# Antibody Fv edits against the FRMPD3 PDZ domain

Target, the PDZ domain of human FERM and PDZ domain-containing protein 3: QVTVHRDPIYGFGFVAGSERPVVVRSVRPGGPSENKLLAGDQIVAINEEDVSEAPRERLIELIRSAKEFIVLTVLHTH

Starting Fv: VH: QVQLQESGPGLVKPSQTLSLTCSFSGFSLDDPDVGLGWIRQPSGKGLEWLAHIYAGDVKAYNPSLKSRLTISKDTSKNQVSLKITSVTAADTAVYFCARTNVIEQTLDSWGQGTLVTVSS VL: DIQMTQSTSSLSASVGDRVTITCRASQSIDDGLNWYQQKPGKAVKLLIYWADSLQSGVPSRFSGSGSGTDYTLTISSLQQEDFATYFCQQSYTVAPTFGQGTKLEIK

Here is the predicted structure of the unmutated complex.
Amino acid sequence: QVTVHRDPIYGFGFVAGSERPVVVRSVRPGGPSENKLLAGDQIVAINEEDVSEAPRERLIELIRSAKEFIVLTVLHTH
Amino acid sequence: QVQLQESGPGLVKPSQTLSLTCSFSGFSLDDPDVGLGWIRQPSGKGLEWLAHIYAGDVKAYNPSLKSRLTISKDTSKNQVSLKITSVTAADTAVYFCARTNVIEQTLDSWGQGTLVTVSS
Amino acid sequence: DIQMTQSTSSLSASVGDRVTITCRASQSIDDGLNWYQQKPGKAVKLLIYWADSLQSGVPSRFSGSGSGTDYTLTISSLQQEDFATYFCQQSYTVAPTFGQGTKLEIK
Repeated sequence: QVTVHRDPIYGFGFVAGSERPVVVRSVRPGGPSENKLLAGDQIVAINEEDVSEAPRERLIELIRSAKEFIVLTVLHTH
Repeated sequence: QVQLQESGPGLVKPSQTLSLTCSFSGFSLDDPDVGLGWIRQPSGKGLEWLAHIYAGDVKAYNPSLKSRLTISKDTSKNQVSLKITSVTAADTAVYFCARTNVIEQTLDSWGQGTLVTVSS
Repeated sequence: DIQMTQSTSSLSASVGDRVTITCRASQSIDDGLNWYQQKPGKAVKLLIYWADSLQSGVPSRFSGSGSGTDYTLTISSLQQEDFATYFCQQSYTVAPTFGQGTKLEIK
């Protein structure tokens, strides 16, 4: 599990792909996900909700509903 | 419904300070998911980002213009202002304000723009 | 500072054509790329974010693709209302930068 705090400028500081499960495509340099997420990480849960088969749009909805931070369950790819 | 409208002086003389106001509705700058930015477009040229303001009065400026720019907000009036000091003809442009989406890092709603001409 | 280049400044096409507009970044921007539509006298409209995500309310004939430094906007069947200037914008850094624009003209 990885906890990422909201930043007023960067948001949560990553770009998500349309894969299922959703994959982190990139991490904003200097943002709150730097050193917490890596490109290629598979996001399987957000705040205890299973998103492993959810579309990217659902992931965005869950992220927007969070206040100060999100808790991500990720699978690191090899 | 999200709406933004720019207002400005139309004509400004060189060396003066250009003041712009963005009046908006349909969102709050207390919302951490949104911010507001200023972008300009000189005639026949591309778009140039100037500044953003976010919740908590957090600000970011174009580094090449930072010494001349001041962005501020008045949350009681749903307005954001931008000041540009010591203007020259190079500051002649259409000036836009736009809502930022902090999660997606987009400018997802724009005003129609206001033309400012710097001329003696 | 990340420079965004749209090598084609003007492009002519007919209604019904498939149109592709390209954008190149001076360094990898890892899908931190947005596309906008600008028409004279109208507010600029966001079309695509995160390289390939369609903004709500944008017709499905618009799509984005690309990775790294090279990105494209595609209009699958050009309509009369698509006559406009299109800009790419990197959202990889705090200070966004824009391409110079590609004006799409109807033959």

Numbering is sequential along each chain. HC and LC mark the binder's heavy and light chains, and residues without a chain label belong to the target. All structures and binding effects here are computed rather than measured.

The site spans a loop from Arg6 to Gly13, the strand from Phe14 to Ala16 and nearby Ser18, a stretch from Arg25 to Pro29, and a helical face bearing Arg56, Glu57, Ile60, Ile63 and Arg64. Each variant is compared with the parent sequence, the best design up to that point.

Variant 1. Introducing HC Gln105 to Tyr raises predicted affinity. In CDR-H3, the glutamine hydrogen-bonds to Arg28 and the Ile9 backbone. Tyrosine instead bonds to the backbone of Gly13 and Phe14 and lies against both, as well as Val15 and Arg28. Glycine leaves the backbone exposed, which probably suits a flat ring with a polar tip. LC Asp52 also gains a hydrogen bond to Ser18. This becomes the parent sequence.

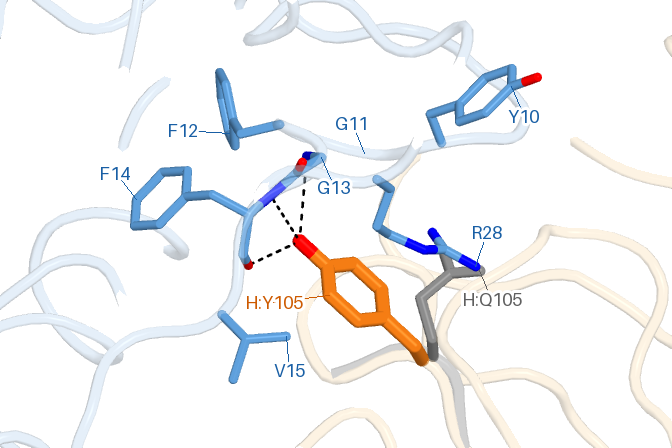
HC Gln105 to Tyr near Gly13, Phe14, Val15 and Arg28, with the old side chain gray, the new one orange and target residues blue. The close-ups each come from a single predicted structure, whose polar contacts are dashed; the text follows the consensus of the predictions, so the two can differ.

Variant 2. What HC Tyr105 to Gln and LC Tyr92 to Trp produce is weaker predicted binding. Tryptophan extends the contact at Pro29 to Ser26, Val27 and Arg28, but the backbone bonds from LC positions 92 and 93 to Arg28 disappear. Glutamine gives up the Gly13 to Val15 patch, and the wider tryptophan contact apparently cannot cover these losses.

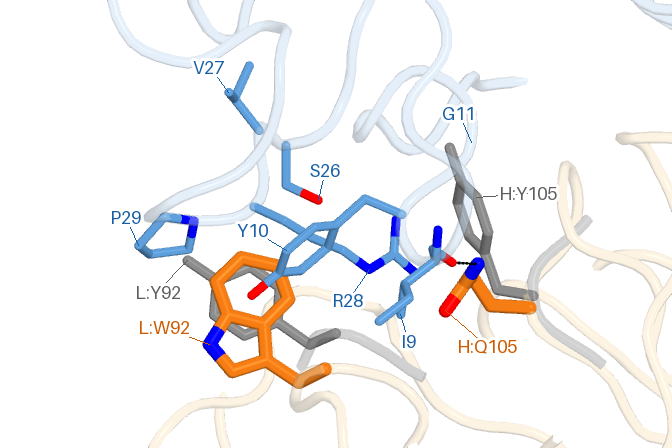
HC Tyr105 to Gln and LC Tyr92 to Trp, with Ile9 and Ser26 through Pro29.

Variant 3. HC Asp33 to Leu with LC Val94 to Ile is modelled as an affinity-reducing change. Leucine rests against Arg64 and cannot keep the aspartate's salt bridge to Arg6. Isoleucine touches Ile9 and Tyr10 as valine does, while HC Ile103 shifts from Phe12 and Ile63 to Ile60. The lost bridge is a plausible cause, though neither edit is tested alone.

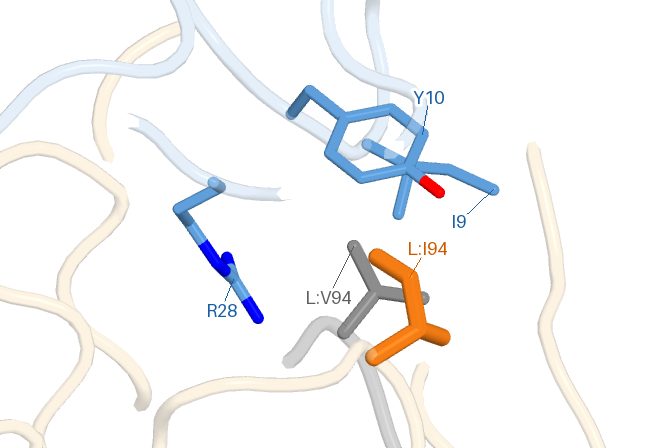
LC Val94 to Ile, with Ile9, Tyr10 and Arg28.

Variant 4. When HC Tyr105 to Trp and LC Asp52 to Glu are applied, binding is expected to weaken greatly. Tryptophan covers the same residues as tyrosine but loses the bonds to Gly13 and Phe14. The longer acid trades Ser18 and Arg56 for a salt bridge to Arg25 and comes close to Glu19. Lost hydrogen bonds and charge repulsion may both contribute.

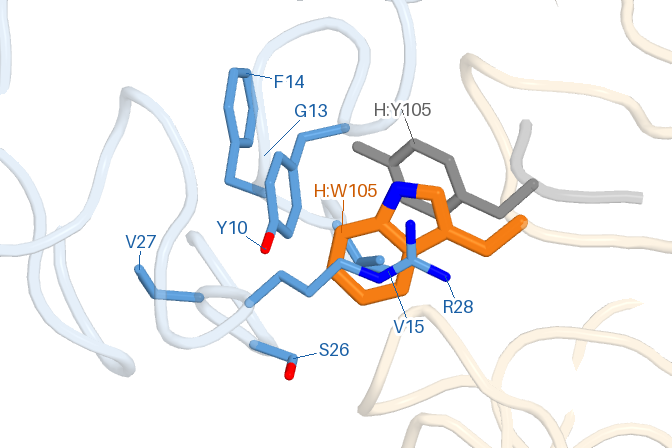
HC Tyr105 to Trp, with Gly13, Phe14, Val15 and Arg28.

Variant 5. Introducing HC Ala60 to Trp lowers computed affinity. This CDR-H2 alanine has no stable contact with the target. Tryptophan reaches Ile9, while LC Asp52 loses its bond to Ser18. The contacts do not clearly explain the result, although the large ring may be hard to accommodate.

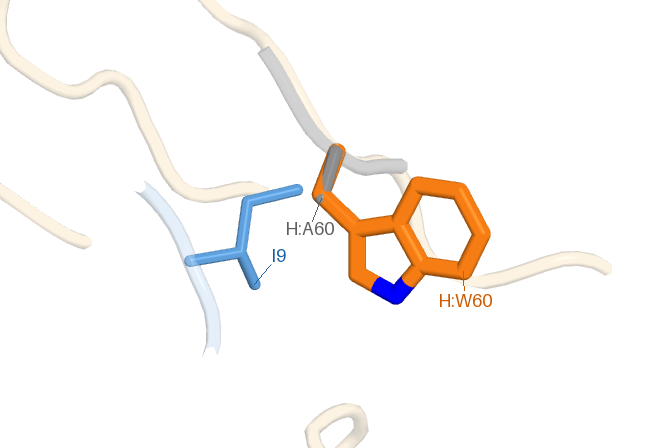
HC Ala60 to Trp beside Ile9.

Variant 6. What HC Asp33 to Glu produces is weaker modelled binding. The charge is unchanged, yet the salt bridge from CDR-H1 to Arg6 is lost, and glutamate only grazes Arg64 and Ala66. This single edit suggests that side-chain length matters here.

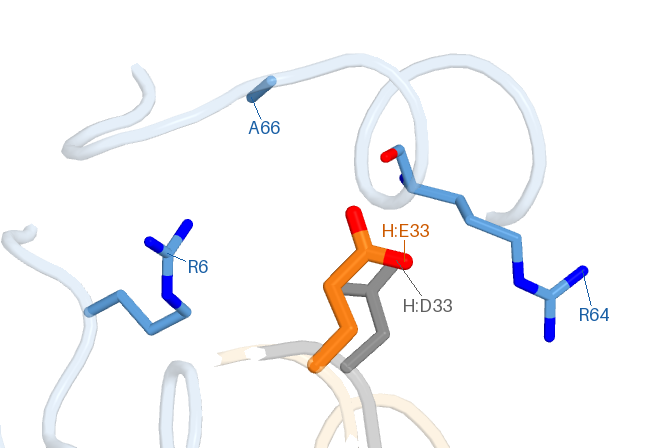
HC Asp33 to Glu, with Arg6, Arg64 and Ala66.

Variant 7. HC Tyr105 to Asp with LC Thr93 to Tyr is predicted to be affinity-reducing. Aspartate forms a salt bridge with Arg28 but leaves Gly13, Phe14 and Val15. The new LC tyrosine meets Pro29 and loses the threonine's backbone bond to Arg28. The added charge pair seems a poor exchange for these contacts.

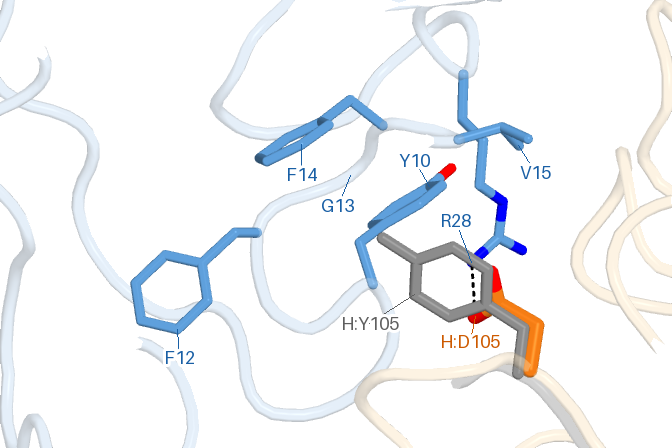
HC Tyr105 to Asp, with Gly13, Phe14, Val15 and Arg28.

Variant 8. When LC Asp31 to Arg and LC Ser91 to Gln are applied, binding is expected to weaken. The first edit replaces a salt bridge to Arg25 with a nearby positive charge, which is probably repulsive. The second preserves a backbone bond to Arg28. HC Ile103 also loses Phe12 and Ile63, so charge may not be the only cause.

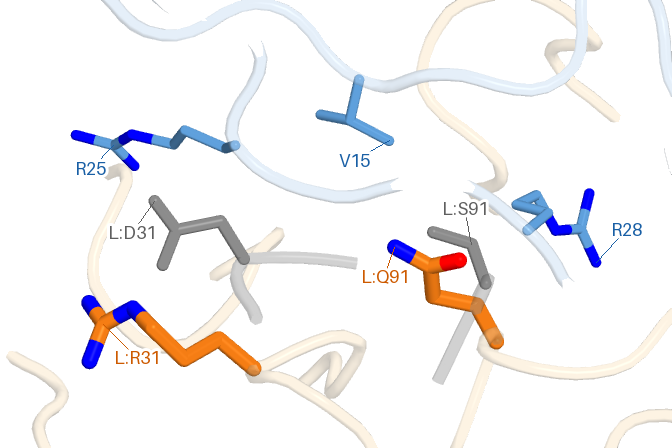
LC Asp31 to Arg and LC Ser91 to Gln, with Val15, Arg25 and Arg28.

Variant 9. Introducing HC Glu104 to Arg and LC Tyr92 to Phe keeps predicted affinity about the same. The charge reversal swaps a salt bridge with Arg64 for one with Glu57 and adds contact with Ile60, while LC Asp52 loses Ser18 and Arg56. Phenylalanine retains the Arg28 and Pro29 contacts without a hydroxyl. Gains and losses may cancel, and the parent sequence stays.

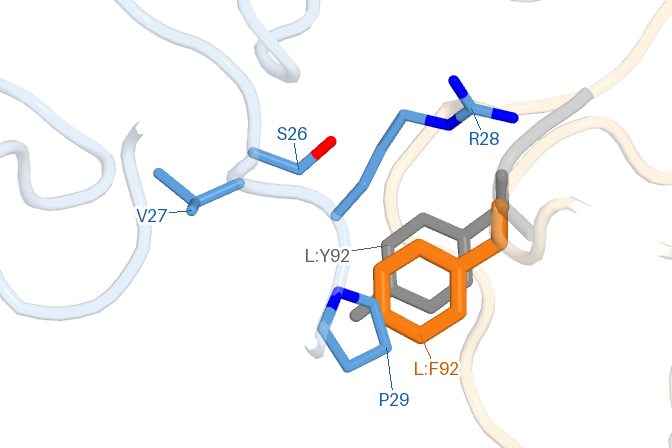
LC Tyr92 to Phe beside Ser26 through Pro29.

Variant 10. What HC Tyr54 to Phe and LC Asp30 to Ser produce is essentially unaltered predicted binding. Either ring sits against Pro8 and Ile9, and the bond to Ser26 survives because it uses the binder's backbone. CDR-H3 contacts rearrange, gaining Tyr10 and Arg56 while losing Phe12, Ile63 and Arg64. Neither edit is kept.

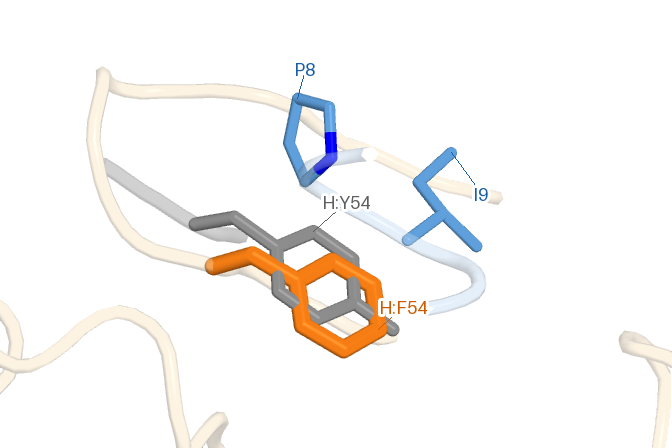
HC Tyr54 to Phe beside Pro8 and Ile9.

Variant 11. LC Thr93 to Trp is computed to be an affinity-reducing change. This CDR-L3 position keeps its backbone bond to Arg28 and adds contact with Pro29, so the contacts do not account for the decline.

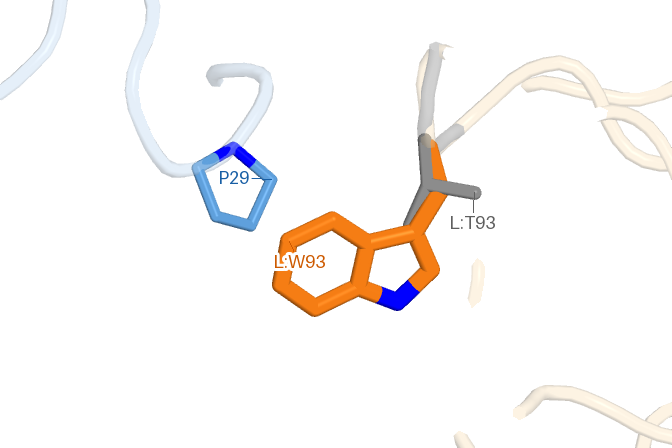
LC Thr93 to Trp beside Pro29.

Variant 12. When HC Tyr105 to Gln and LC Thr93 to Ile are applied, binding is predicted to weaken. Glutamine returns to its bonds with Ile9 and Arg28, leaving Gly13 to Val15. Isoleucine finds no lasting contact, and the backbone bonds from LC positions 92 and 93 to Arg28 are lost. Either edit could contribute.

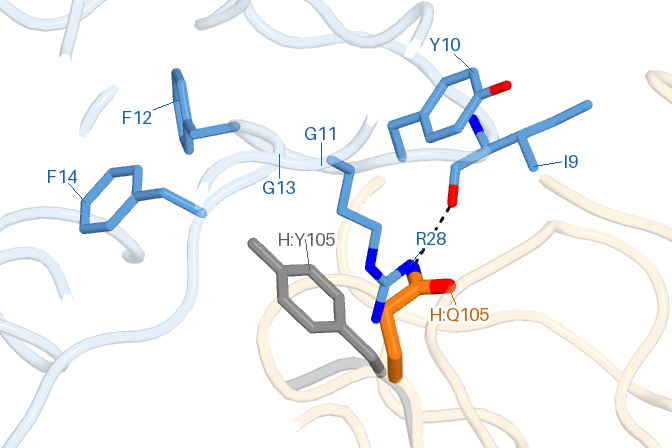
HC Tyr105 to Gln, with Ile9, Gly13, Phe14 and Arg28.

Variant 13. Introducing HC Tyr105 to Met and LC Ser91 to Arg lowers modelled affinity. Methionine touches only Arg28 and makes none of the tyrosine's hydrogen bonds. The new arginine merely brushes Ile9 and Arg28, and LC positions 91 to 93 all lose their backbone bonds to Arg28. Its bulk and positive charge may unsettle that loop.

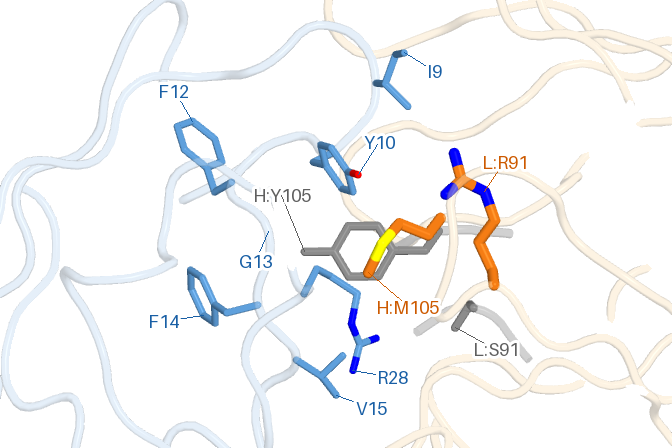
HC Tyr105 to Met and LC Ser91 to Arg, with Ile9, Gly13, Phe14 and Arg28.

Variant 14. What HC Asp33 to Asn and LC Tyr49 to Phe produce is tighter predicted binding. Asparagine replaces the Arg6 salt bridge with a hydrogen bond, lies against Arg64 and bonds to its backbone. The HC Pro32 backbone gains a bond to Arg6 too. An amide can donate hydrogen bonds as well as accept them, which may help it link loop and helix. The framework phenylalanine keeps the tyrosine's contact with Ile60, and its share of the gain is unknown. Both edits enter the parent sequence.

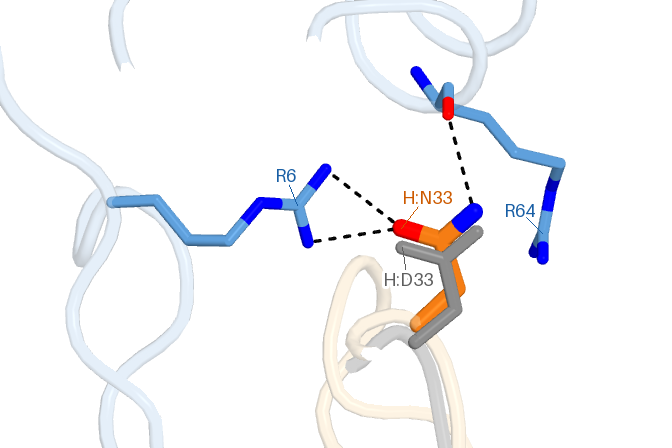
HC Asp33 to Asn, with Arg6 and Arg64.

Variant 15. LC Asp30 to Pro with LC Ser53 to Phe is modelled as an affinity-enhancing change. Proline keeps the Ser26 contact and backbone bond, and may stiffen CDR-L1. In CDR-L2, phenylalanine trades the serine's hydrogen bond to Arg56 for a broad contact across Arg56, Glu57 and Ile60, whose aliphatic carbons plausibly suit a ring. Both edits are carried forward.

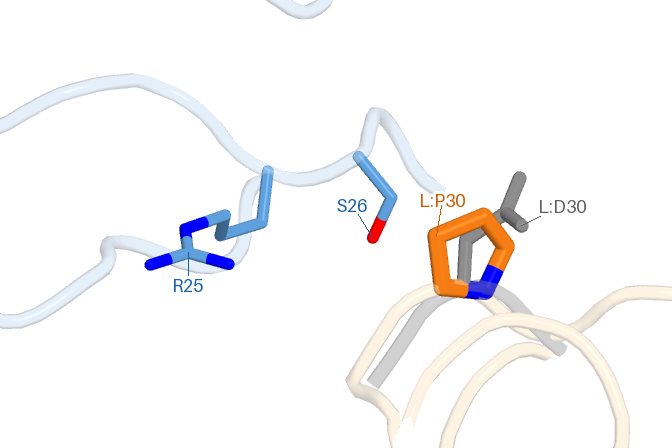
LC Asp30 to Pro beside Arg25 and Ser26.

Variant 16. When HC Asn33 to Gln and LC Asp52 to Trp are applied, binding is expected to weaken. The longer amide bonds to the backbone of Arg64 and Ala66 but lets go of Arg6, echoing glutamate in variant 6. Tryptophan touches Ser18 at the cost of the Arg56 salt bridge. Either loss could matter.

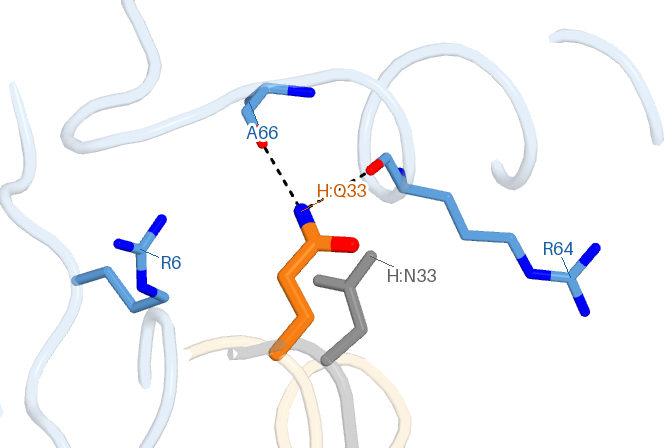
HC Asn33 to Gln, with Arg6, Arg64 and Ala66.

Variant 17. Introducing HC Tyr105 to Gln and LC Phe53 to Ser lowers predicted affinity. These reversions restore hydrogen bonds to the Ile9 backbone and Arg56, respectively, but remove the ring contacts on strand and helix and the bonds to Gly13 and Phe14. This supports the aromatic pair without separating their contributions.

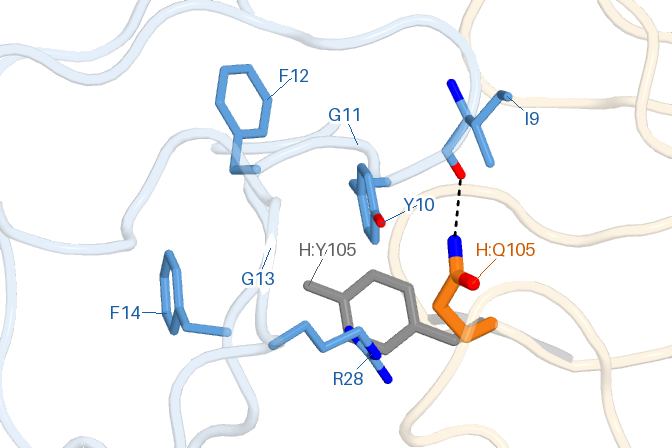
HC Tyr105 to Gln, with Ile9 through Phe14 and Arg28.

The best design is variant 15, which carries HC Asn33 and HC Tyr105 with LC Pro30, LC Phe49 and LC Phe53. It is predicted to bind far better than the starting Fv, and its interface is modelled with confidence.

Final Fv: VH: QVQLQESGPGLVKPSQTLSLTCSFSGFSLDDPNVGLGWIRQPSGKGLEWLAHIYAGDVKAYNPSLKSRLTISKDTSKNQVSLKITSVTAADTAVYFCARTNVIEYTLDSWGQGTLVTVSS VL: DIQMTQSTSSLSASVGDRVTITCRASQSIPDGLNWYQQKPGKAVKLLIFWADFLQSGVPSRFSGSGSGTDYTLTISSLQQEDFATYFCQQSYTVAPTFGQGTKLEIK

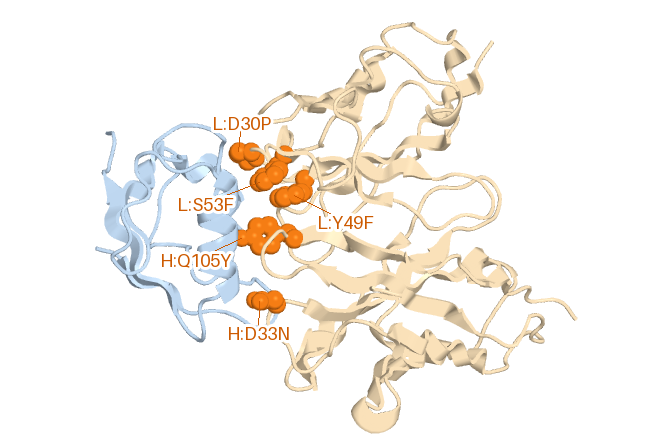
The final complex, with the target pale blue, the binder pale orange and side chains that differ from the start as orange spheres.

The predictions favor tyrosine at HC position 105, where it both covers and hydrogen-bonds to Gly13 and Phe14. This is the only gain isolated by a single edit. Paired edits also support a short amide at HC position 33, linking Arg6 and Arg64, and a ring at LC position 53, joining LC Phe49 and LC Trp50 on Ile60. The favored design keeps LC Asp31 and LC Asp52 opposite Arg25 and Arg56, the backbone of LC positions 91 to 93 on Arg28, and nonpolar surface from HC Tyr54, HC Val58 and LC Val94 around Ile9.

The predictions disfavor glutamate at HC position 33 and tryptophan at HC position 60 or LC position 93. With less certainty, because the edits come in pairs, they also argue against other side chains that lose Arg6, arginine at LC positions 31 or 91, enlarging LC Asp52, and replacing HC Tyr105 with Gln, Trp, Asp or Met.